# A minibinder against a Cd(II)/Pb(II)-responsive transcriptional regulator

Target, from Gammaproteobacteria: MRIGELARQTGFSQETIRHYERIGLIPAPARGESNYRTYGPEAANRLQFIANCRALDMTLSEIRRLLSLRDDPAARCGAASELVSDHLNHVRARIGELQQLAEQLEVIESQCQADADTTDCGILNELDRMGPVGRDDAESSHVPGSHGPIP

Starting binder, 93 residues: HYSFNDFGDFPYYIALDAADELLEEFRQRVEADPGAAEALKAEYRRKLEEVLARFRARMEAEGKFNEKAEAFISRMREHFESYMNLFEQKYSQ

Structure prediction before any mutation:
Amino acid sequence: MRIGELARQTGFSQETIRHYERIGLIPAPARGESNYRTYGPEAANRLQFIANCRALDMTLSEIRRLLSLRDDPAARCGAASELVSDHLNHVRARIGELQQLAEQLEVIESQCQADADTTDCGILNELDRMGPVGRDDAESSHVPGSHGPIP
Amino acid sequence: HYSFNDFGDFPYYIALDAADELLEEFRQRVEADPGAAEALKAEYRRKLEEVLARFRARMEAEGKFNEKAEAFISRMREHFESYMNLFEQKYSQ
């Protein structure tokens, strides 16, 4: 198939497919009679595999490792299972961090005296006396980060 | 909740892949020299900002810079910082 049909089947843009070809995530396609790039069904399957890995927030390094295992007929499933377990541990660590943030906010919320003015507000007083958090640098308050290999 | 596939376009994947390559470089350097982790974080934050600047410039040139692209930039900074912290923790012990 040509790149336009491959893009439609996989949901990737043509530019993304060419990028993945350039960086070696997919093999170089054959050239057809008119010197067009011609892709087989294995290219579509490989791109779908990459899309599925990205949907799980896997990094390029993790995707390369999984593709290497997929390409090796002698590879054991245990290597792929170990990689996925490491990624799961990273995801769980991020969940734990968000849970701790939620617990901190629950403590702050519980300090509100509904009849107090702002000078007596437990929420505002706690926020005034807390140590530095560096939140402007971290961008950590909104979206869980589940990416990349974890020991 | 956003996955990186929710952004779905070529400039997003280029930026994501470039950032992930920087993270692997950072991981290797922190593994080799855990005592330099804070200096390396500062260095790689600057490198990430160069990737994000190129992404922004491209999106603006194509008339595609919007709230989704801003959310991606914020998501990328969080992603990058999270991994740098995890690699530092891994190799400091």

The site is mostly helical, taking in target Glu15, Thr16, His19, Arg54, Leu60 and His90, with target Phe12, Asp57 and Thr59 in loops. The binder meets it with helices 1 and 3 and its N-terminal loop. All structures and outcomes here come from computation, not measurement.

Each mutant is compared with its parent, the best design so far. Residues belong to the binder unless marked as the target's.

## Helix 1 and the surrounding contacts

Judge the Y13L/D20S mutant: does predicted binding drop? Yes, it drops. In the parent, Tyr13 rests against target Phe12 and Thr16, while Asp20 pairs with target Arg54 and hydrogen-bonds to the backbone of target Leu60. The mutant cannot be placed reliably. Losing the charge or the ring could be responsible.

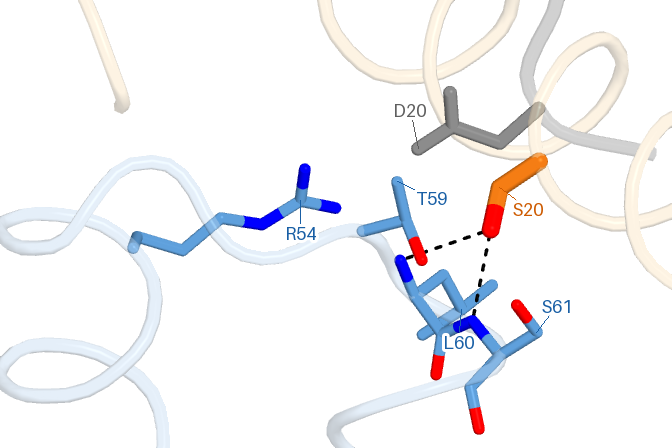
D20S beside target Arg54, Thr59 and Leu60, with the old side chain gray, the new one orange and target residues blue. Each close-up shows one of several predicted models, with close polar atoms joined by dashes; some don't hold up in repeat predictions, and the text doesn't count them.

Is D17I predicted to strengthen or weaken binding? To weaken it greatly. Asp17 forms a salt bridge with target Arg54, hydrogen-bonds to target His19 and touches target Leu60. Isoleucine can make neither polar interaction, which probably explains why no convincing complex emerges.

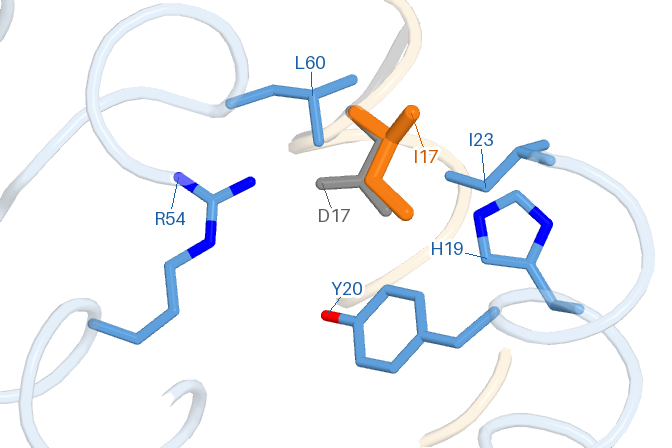
D17I laid onto the parent's pose, near target His19, Arg54 and Leu60.

What affinity change is expected for F4R/D17Q? A large decrease, with no dependable pose. Phe4 bonds to target Asp57 through its backbone, which arginine could in principle also do. The longer, uncharged glutamine is the likelier cause, though neither mutation is tested alone.

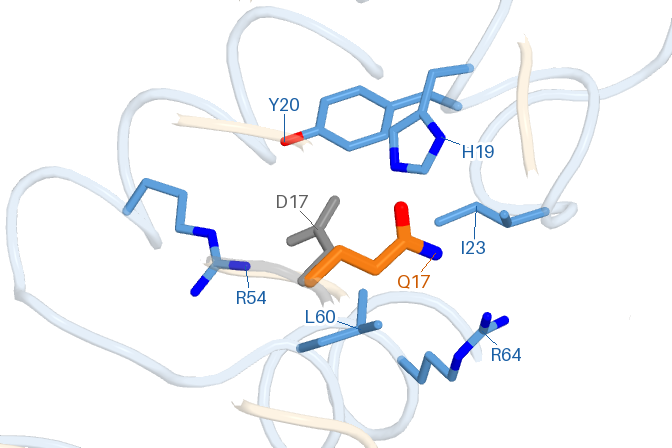
D17Q laid onto the parent's pose, near target His19, Arg54 and Arg64.

What consequence does L16V/R75M have for modelled binding? It becomes weaker, and the pose is uncertain. Valine may fall short of target Arg54, which Leu16 reaches, and methionine cannot replace the salt bridge from Arg75 to target Asp57. Either could matter.

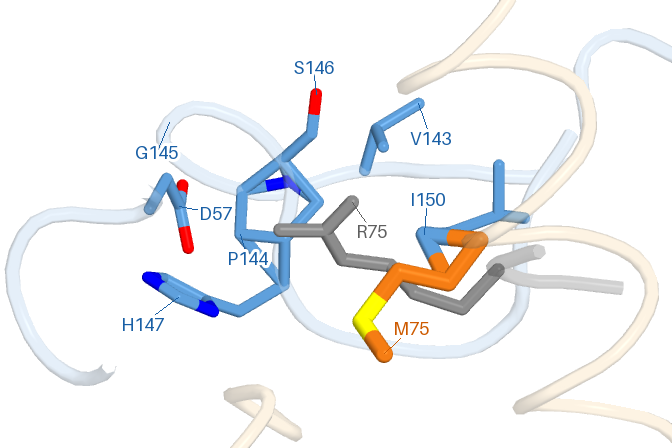
R75M with target Asp57 and the target's C-terminal stretch around His147.

If D17S were adopted, would it be worth keeping? No, predicted binding declines sharply, and the binder finds no reliable position. Serine is polar but short and neutral, suggesting that polarity alone does not satisfy target His19 and Arg54.

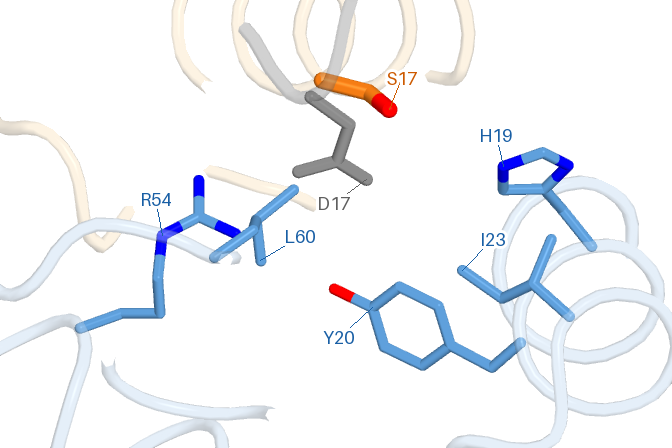
D17S among target His19, Tyr20, Arg54 and Leu60.

Judge the H1F mutant: does computed binding drop? No, it holds steady. His1 has no lasting contact with the target, and Phe1 only grazes target Asp57, a poor partner for a nonpolar ring. The parent stays.

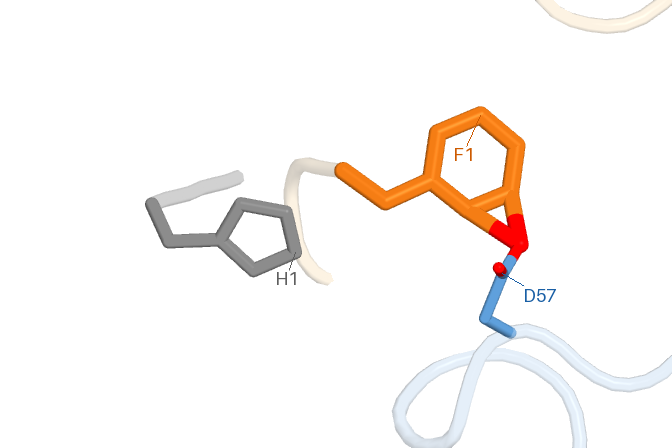
H1F near target Asp57, with the parent laid onto the new pose.

Is L16P/E24V predicted to strengthen or weaken binding? To weaken it severely, leaving no trustworthy pose. In the parent, Leu16 lies against target Arg54 and Glu24 only brushes target Ser61. Proline lacks a backbone NH and may disrupt helix 1, although valine's share is unknown.

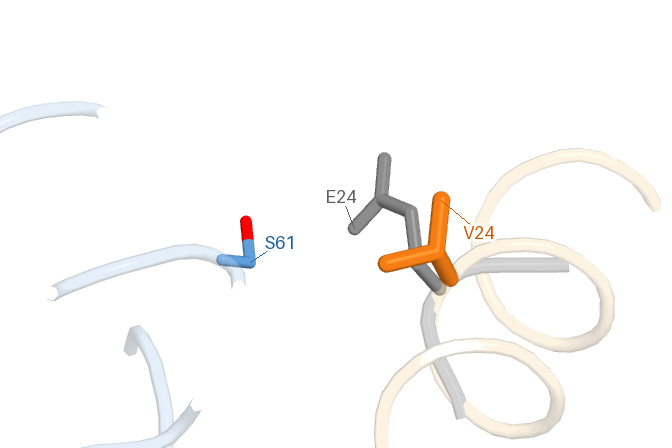
E24V laid onto the parent's pose, beside target Ser61.

What is the expected affinity change for D17N/E78P? A decrease, without a well-defined complex. Both mutations remove an acid from a salt bridge, Asp17 with target Arg54 and Glu78 with target Arg94, and proline may also distort helix 3. Asparagine's resemblance to aspartate might explain why the loss is milder than with the other Asp17 replacements.

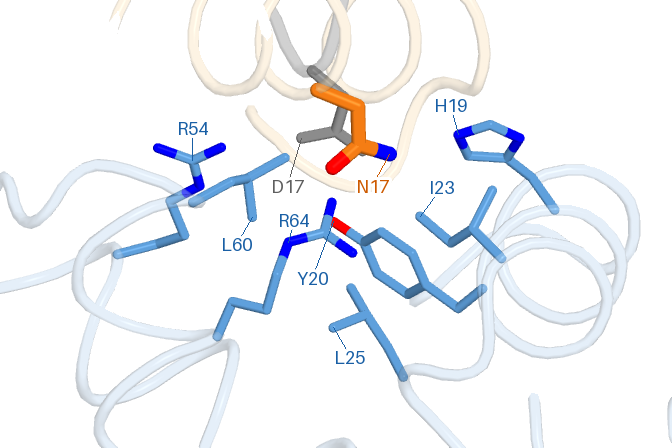
D17N among target His19, Arg54, Leu60 and Arg64.

What does F10L/Y83S do to predicted binding? It weakens it, and the mutant's placement is unresolved. Phe10 lies against target Glu15 and His19, while Tyr83 touches target Thr59 and hydrogen-bonds to target His90. Serine probably cannot reach as far, but leucine may contribute too. The starting design remains the parent.

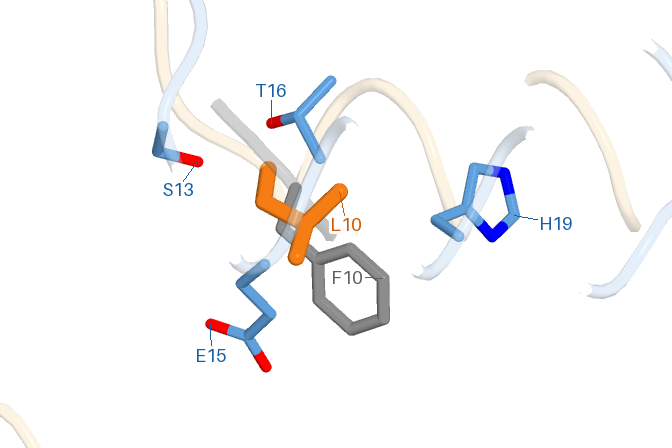
F10L beside target Ser13, Glu15, Thr16 and His19.

Would F10A be worth keeping? Yes, predicted binding improves greatly. Ala10 keeps the contact with target Glu15 but gives up target His19. The binder shifts, Asp17 meets target Ile23, and Arg58 in helix 2 gains a salt bridge with target Glu15. The bulky ring may have obstructed this fit. F10A is carried forward.

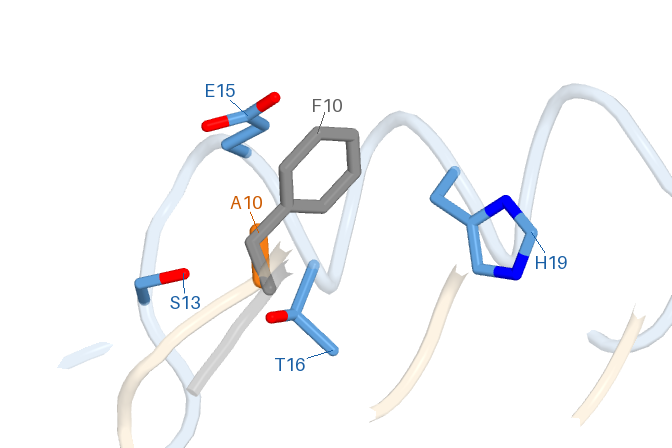
F10A beside target Ser13, Glu15, Thr16 and His19.

## Helix 3 and the target's Asp57 loop

Judge the E81Q mutant: does modelled binding drop? No, it stays level. Neither Glu81 nor Gln81 touches the target consistently, so this charge seems to matter little. The mutation is not kept.

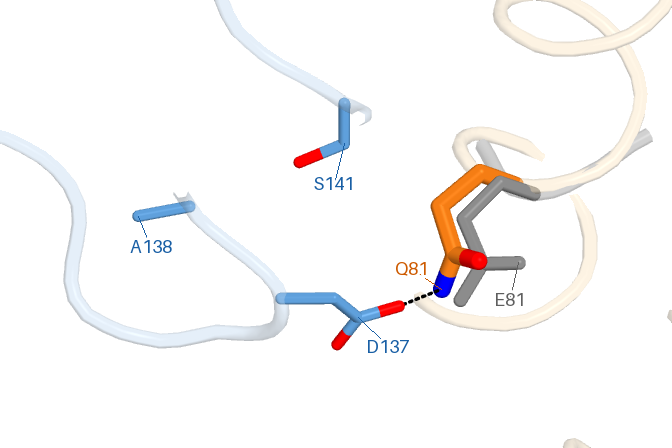
E81Q with target Asp137, Ala138 and Ser141.

Is H79R predicted to strengthen or weaken binding? To strengthen it. His79 hardly reaches target Thr59, whereas the longer, positive Arg79 forms a salt bridge with target Asp57. Asn5 also gains packing against target Ala51. These gains apparently outweigh the nearby like charge of target Arg54. H79R joins F10A in the parent.

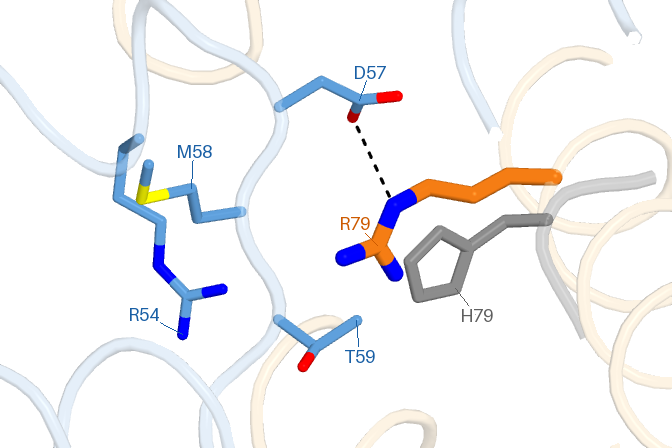
H79R near target Arg54, Asp57, Met58 and Thr59.

## Positions 13 and 79 and the N-terminal loop

What affinity change is expected for Y13A? None to speak of. Tyrosine's packing against target Phe12 and Thr16 gives way to faint contacts with target Thr16, His19 and Tyr20. Gly8 gains backbone hydrogen bonds to target Ser13, while Asn5 loses target Ala51 and Asp17 loses target Leu60. The changes seem to cancel, and the parent keeps Tyr13.

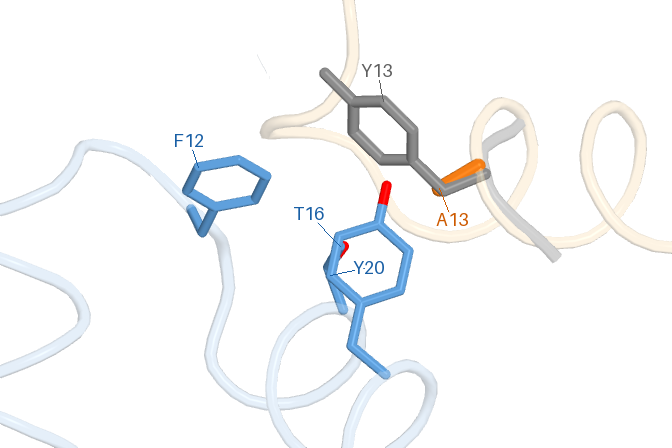
Y13A beside target Phe12, Thr16 and Tyr20.

What consequence does R79Q have for computed binding? It becomes much weaker. Neutral glutamine only skims target Asp57, with no salt bridge. Asn5 also parts from target Ala51, and Glu21 from target Leu60. A polar side chain appears to be no substitute for arginine's charge and reach.

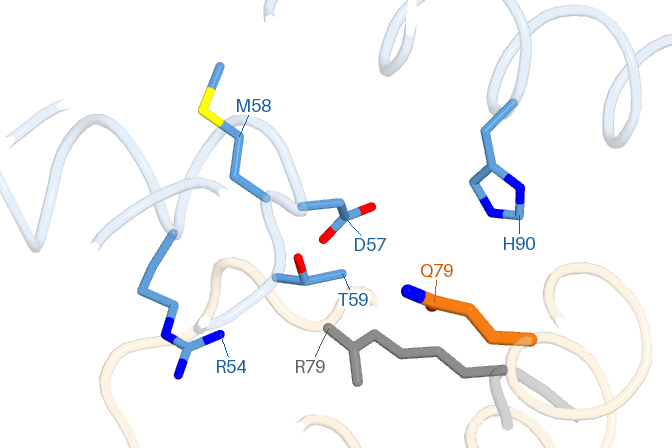
R79Q near target Arg54, Asp57, Thr59 and His90.

If R79I were adopted, would it be worth keeping? No, predicted binding declines steeply. Isoleucine cannot pair with target Asp57 and makes only a glancing contact with target Arg94. The pose moves, separating Asn5 from target Ala51 and Tyr83 from target Thr59. A branched hydrocarbon seems ill suited to this charged patch, and Arg79 stays.

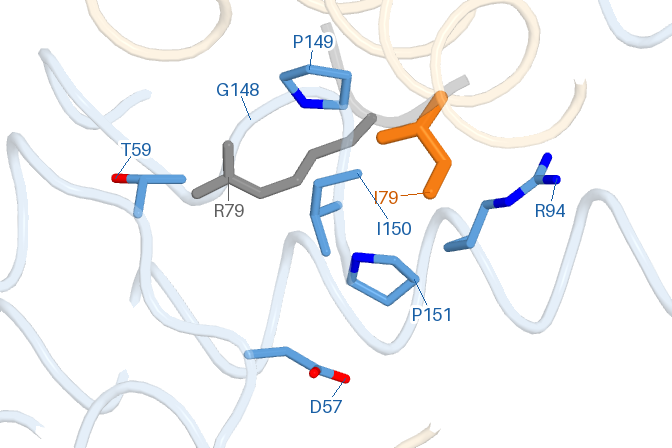
R79I with target Asp57, Thr59 and Arg94.

Judge the H1F/Y13V mutant: does predicted binding drop? No, it climbs. Val13 sits against target Thr16 and Tyr20, and Phe7 takes over the contact with target Phe12, adding backbone hydrogen bonds to target Ser13 and Thr16. Asn5 loses target Ala51, and Asp17 loses target Ile23. Position 1 has no stable contact before or after. A smaller residue 13 may make room for the loop, though this pair alone cannot assign credit. Both mutations enter the parent.

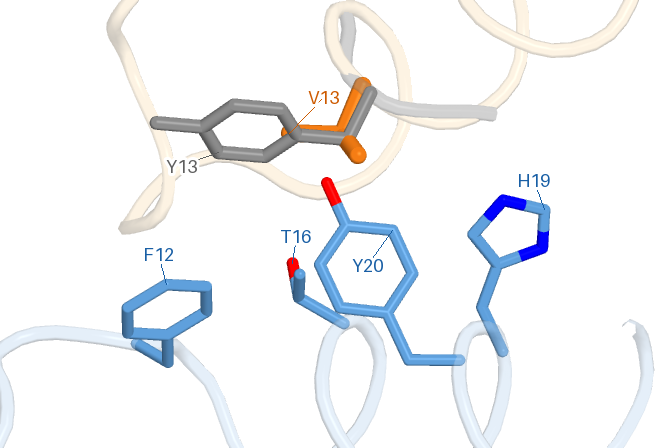
Y13V among target Phe12, Thr16, His19 and Tyr20.

Is the reversal F1H predicted to strengthen or weaken binding? Neither; it stays about the same. His1 touches target Ala55 where Phe1 has no regular partner, to no evident benefit. This points to Y13V as the main source of the preceding gain. The parent keeps Phe1.

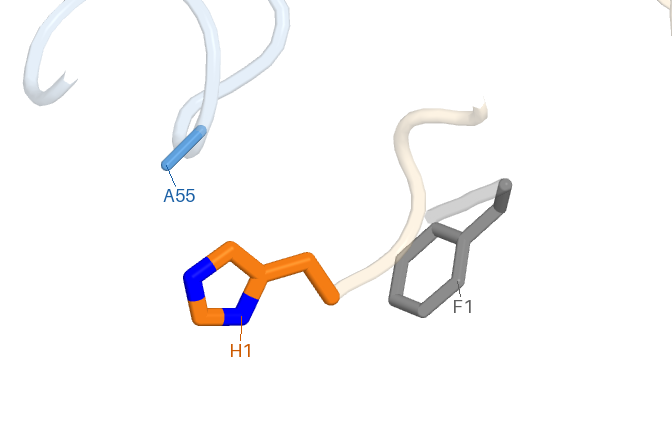
F1H near target Ala55, with the parent laid onto the new pose.

What is the expected affinity change for V13A? Next to none. Valine's packing against target Thr16 and Tyr20 fades to light contact with those residues and target His19, so it appears dispensable. Yet alanine also roughly matches tyrosine in the earlier parent, and the contacts do not fully explain how it ties with both. Val13 stays.

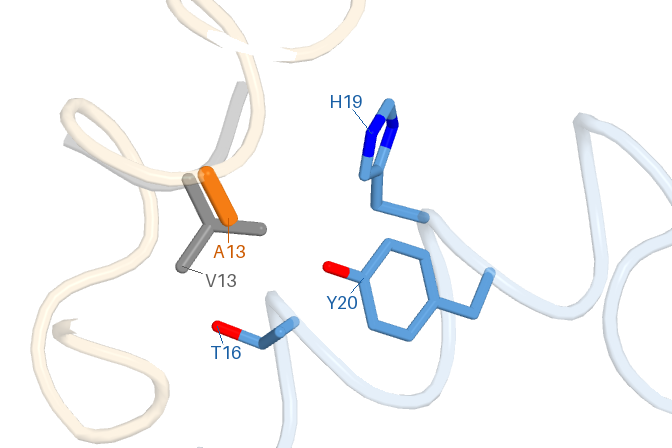
V13A beside target Thr16, His19 and Tyr20.

## The interface as a whole

The best design carries H1F, F10A, Y13V and H79R. It is predicted to bind far better than the start, with a confidently modelled interface.

Its sequence: FYSFNDFGDAPYVIALDAADELLEEFRQRVEADPGAAEALKAEYRRKLEEVLARFRARMEAEGKFNEKAEAFISRMRERFESYMNLFEQKYSQ

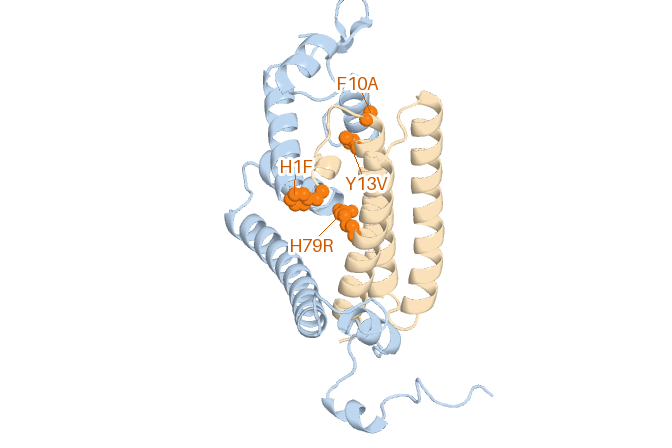
The final complex, with the target pale blue, the binder pale orange and side chains that differ from the start as orange spheres.

The predictions favor an acidic face on helix 1, with Asp17 and Asp20 both pairing with target Arg54. The case is strongest for Asp17, which also bonds to target His19: every mutant lacking it fares worse. In the best design, Glu21 and Glu24 extend this face to target Arg64 and Ser61. Leu16, Asp20 and Tyr83 look worth preserving, though each is changed only alongside another residue.

Near target Glu15 and Thr16, the models prefer small side chains: alanine at position 10 and valine at 13, where alanine is also tolerated. These go with a salt bridge from Arg58 and close contacts from Phe7. At position 79 they favor arginine over histidine, glutamine and isoleucine, although its salt bridge with target Asp57 is not a steady feature of the final model. Positions 1 and 81 are indifferent to the changes tried.

The predictions argue against neutralizing Asp17, a bulky ring at position 10 and an uncharged residue at 79, and, less directly, against proline in the contacting helices.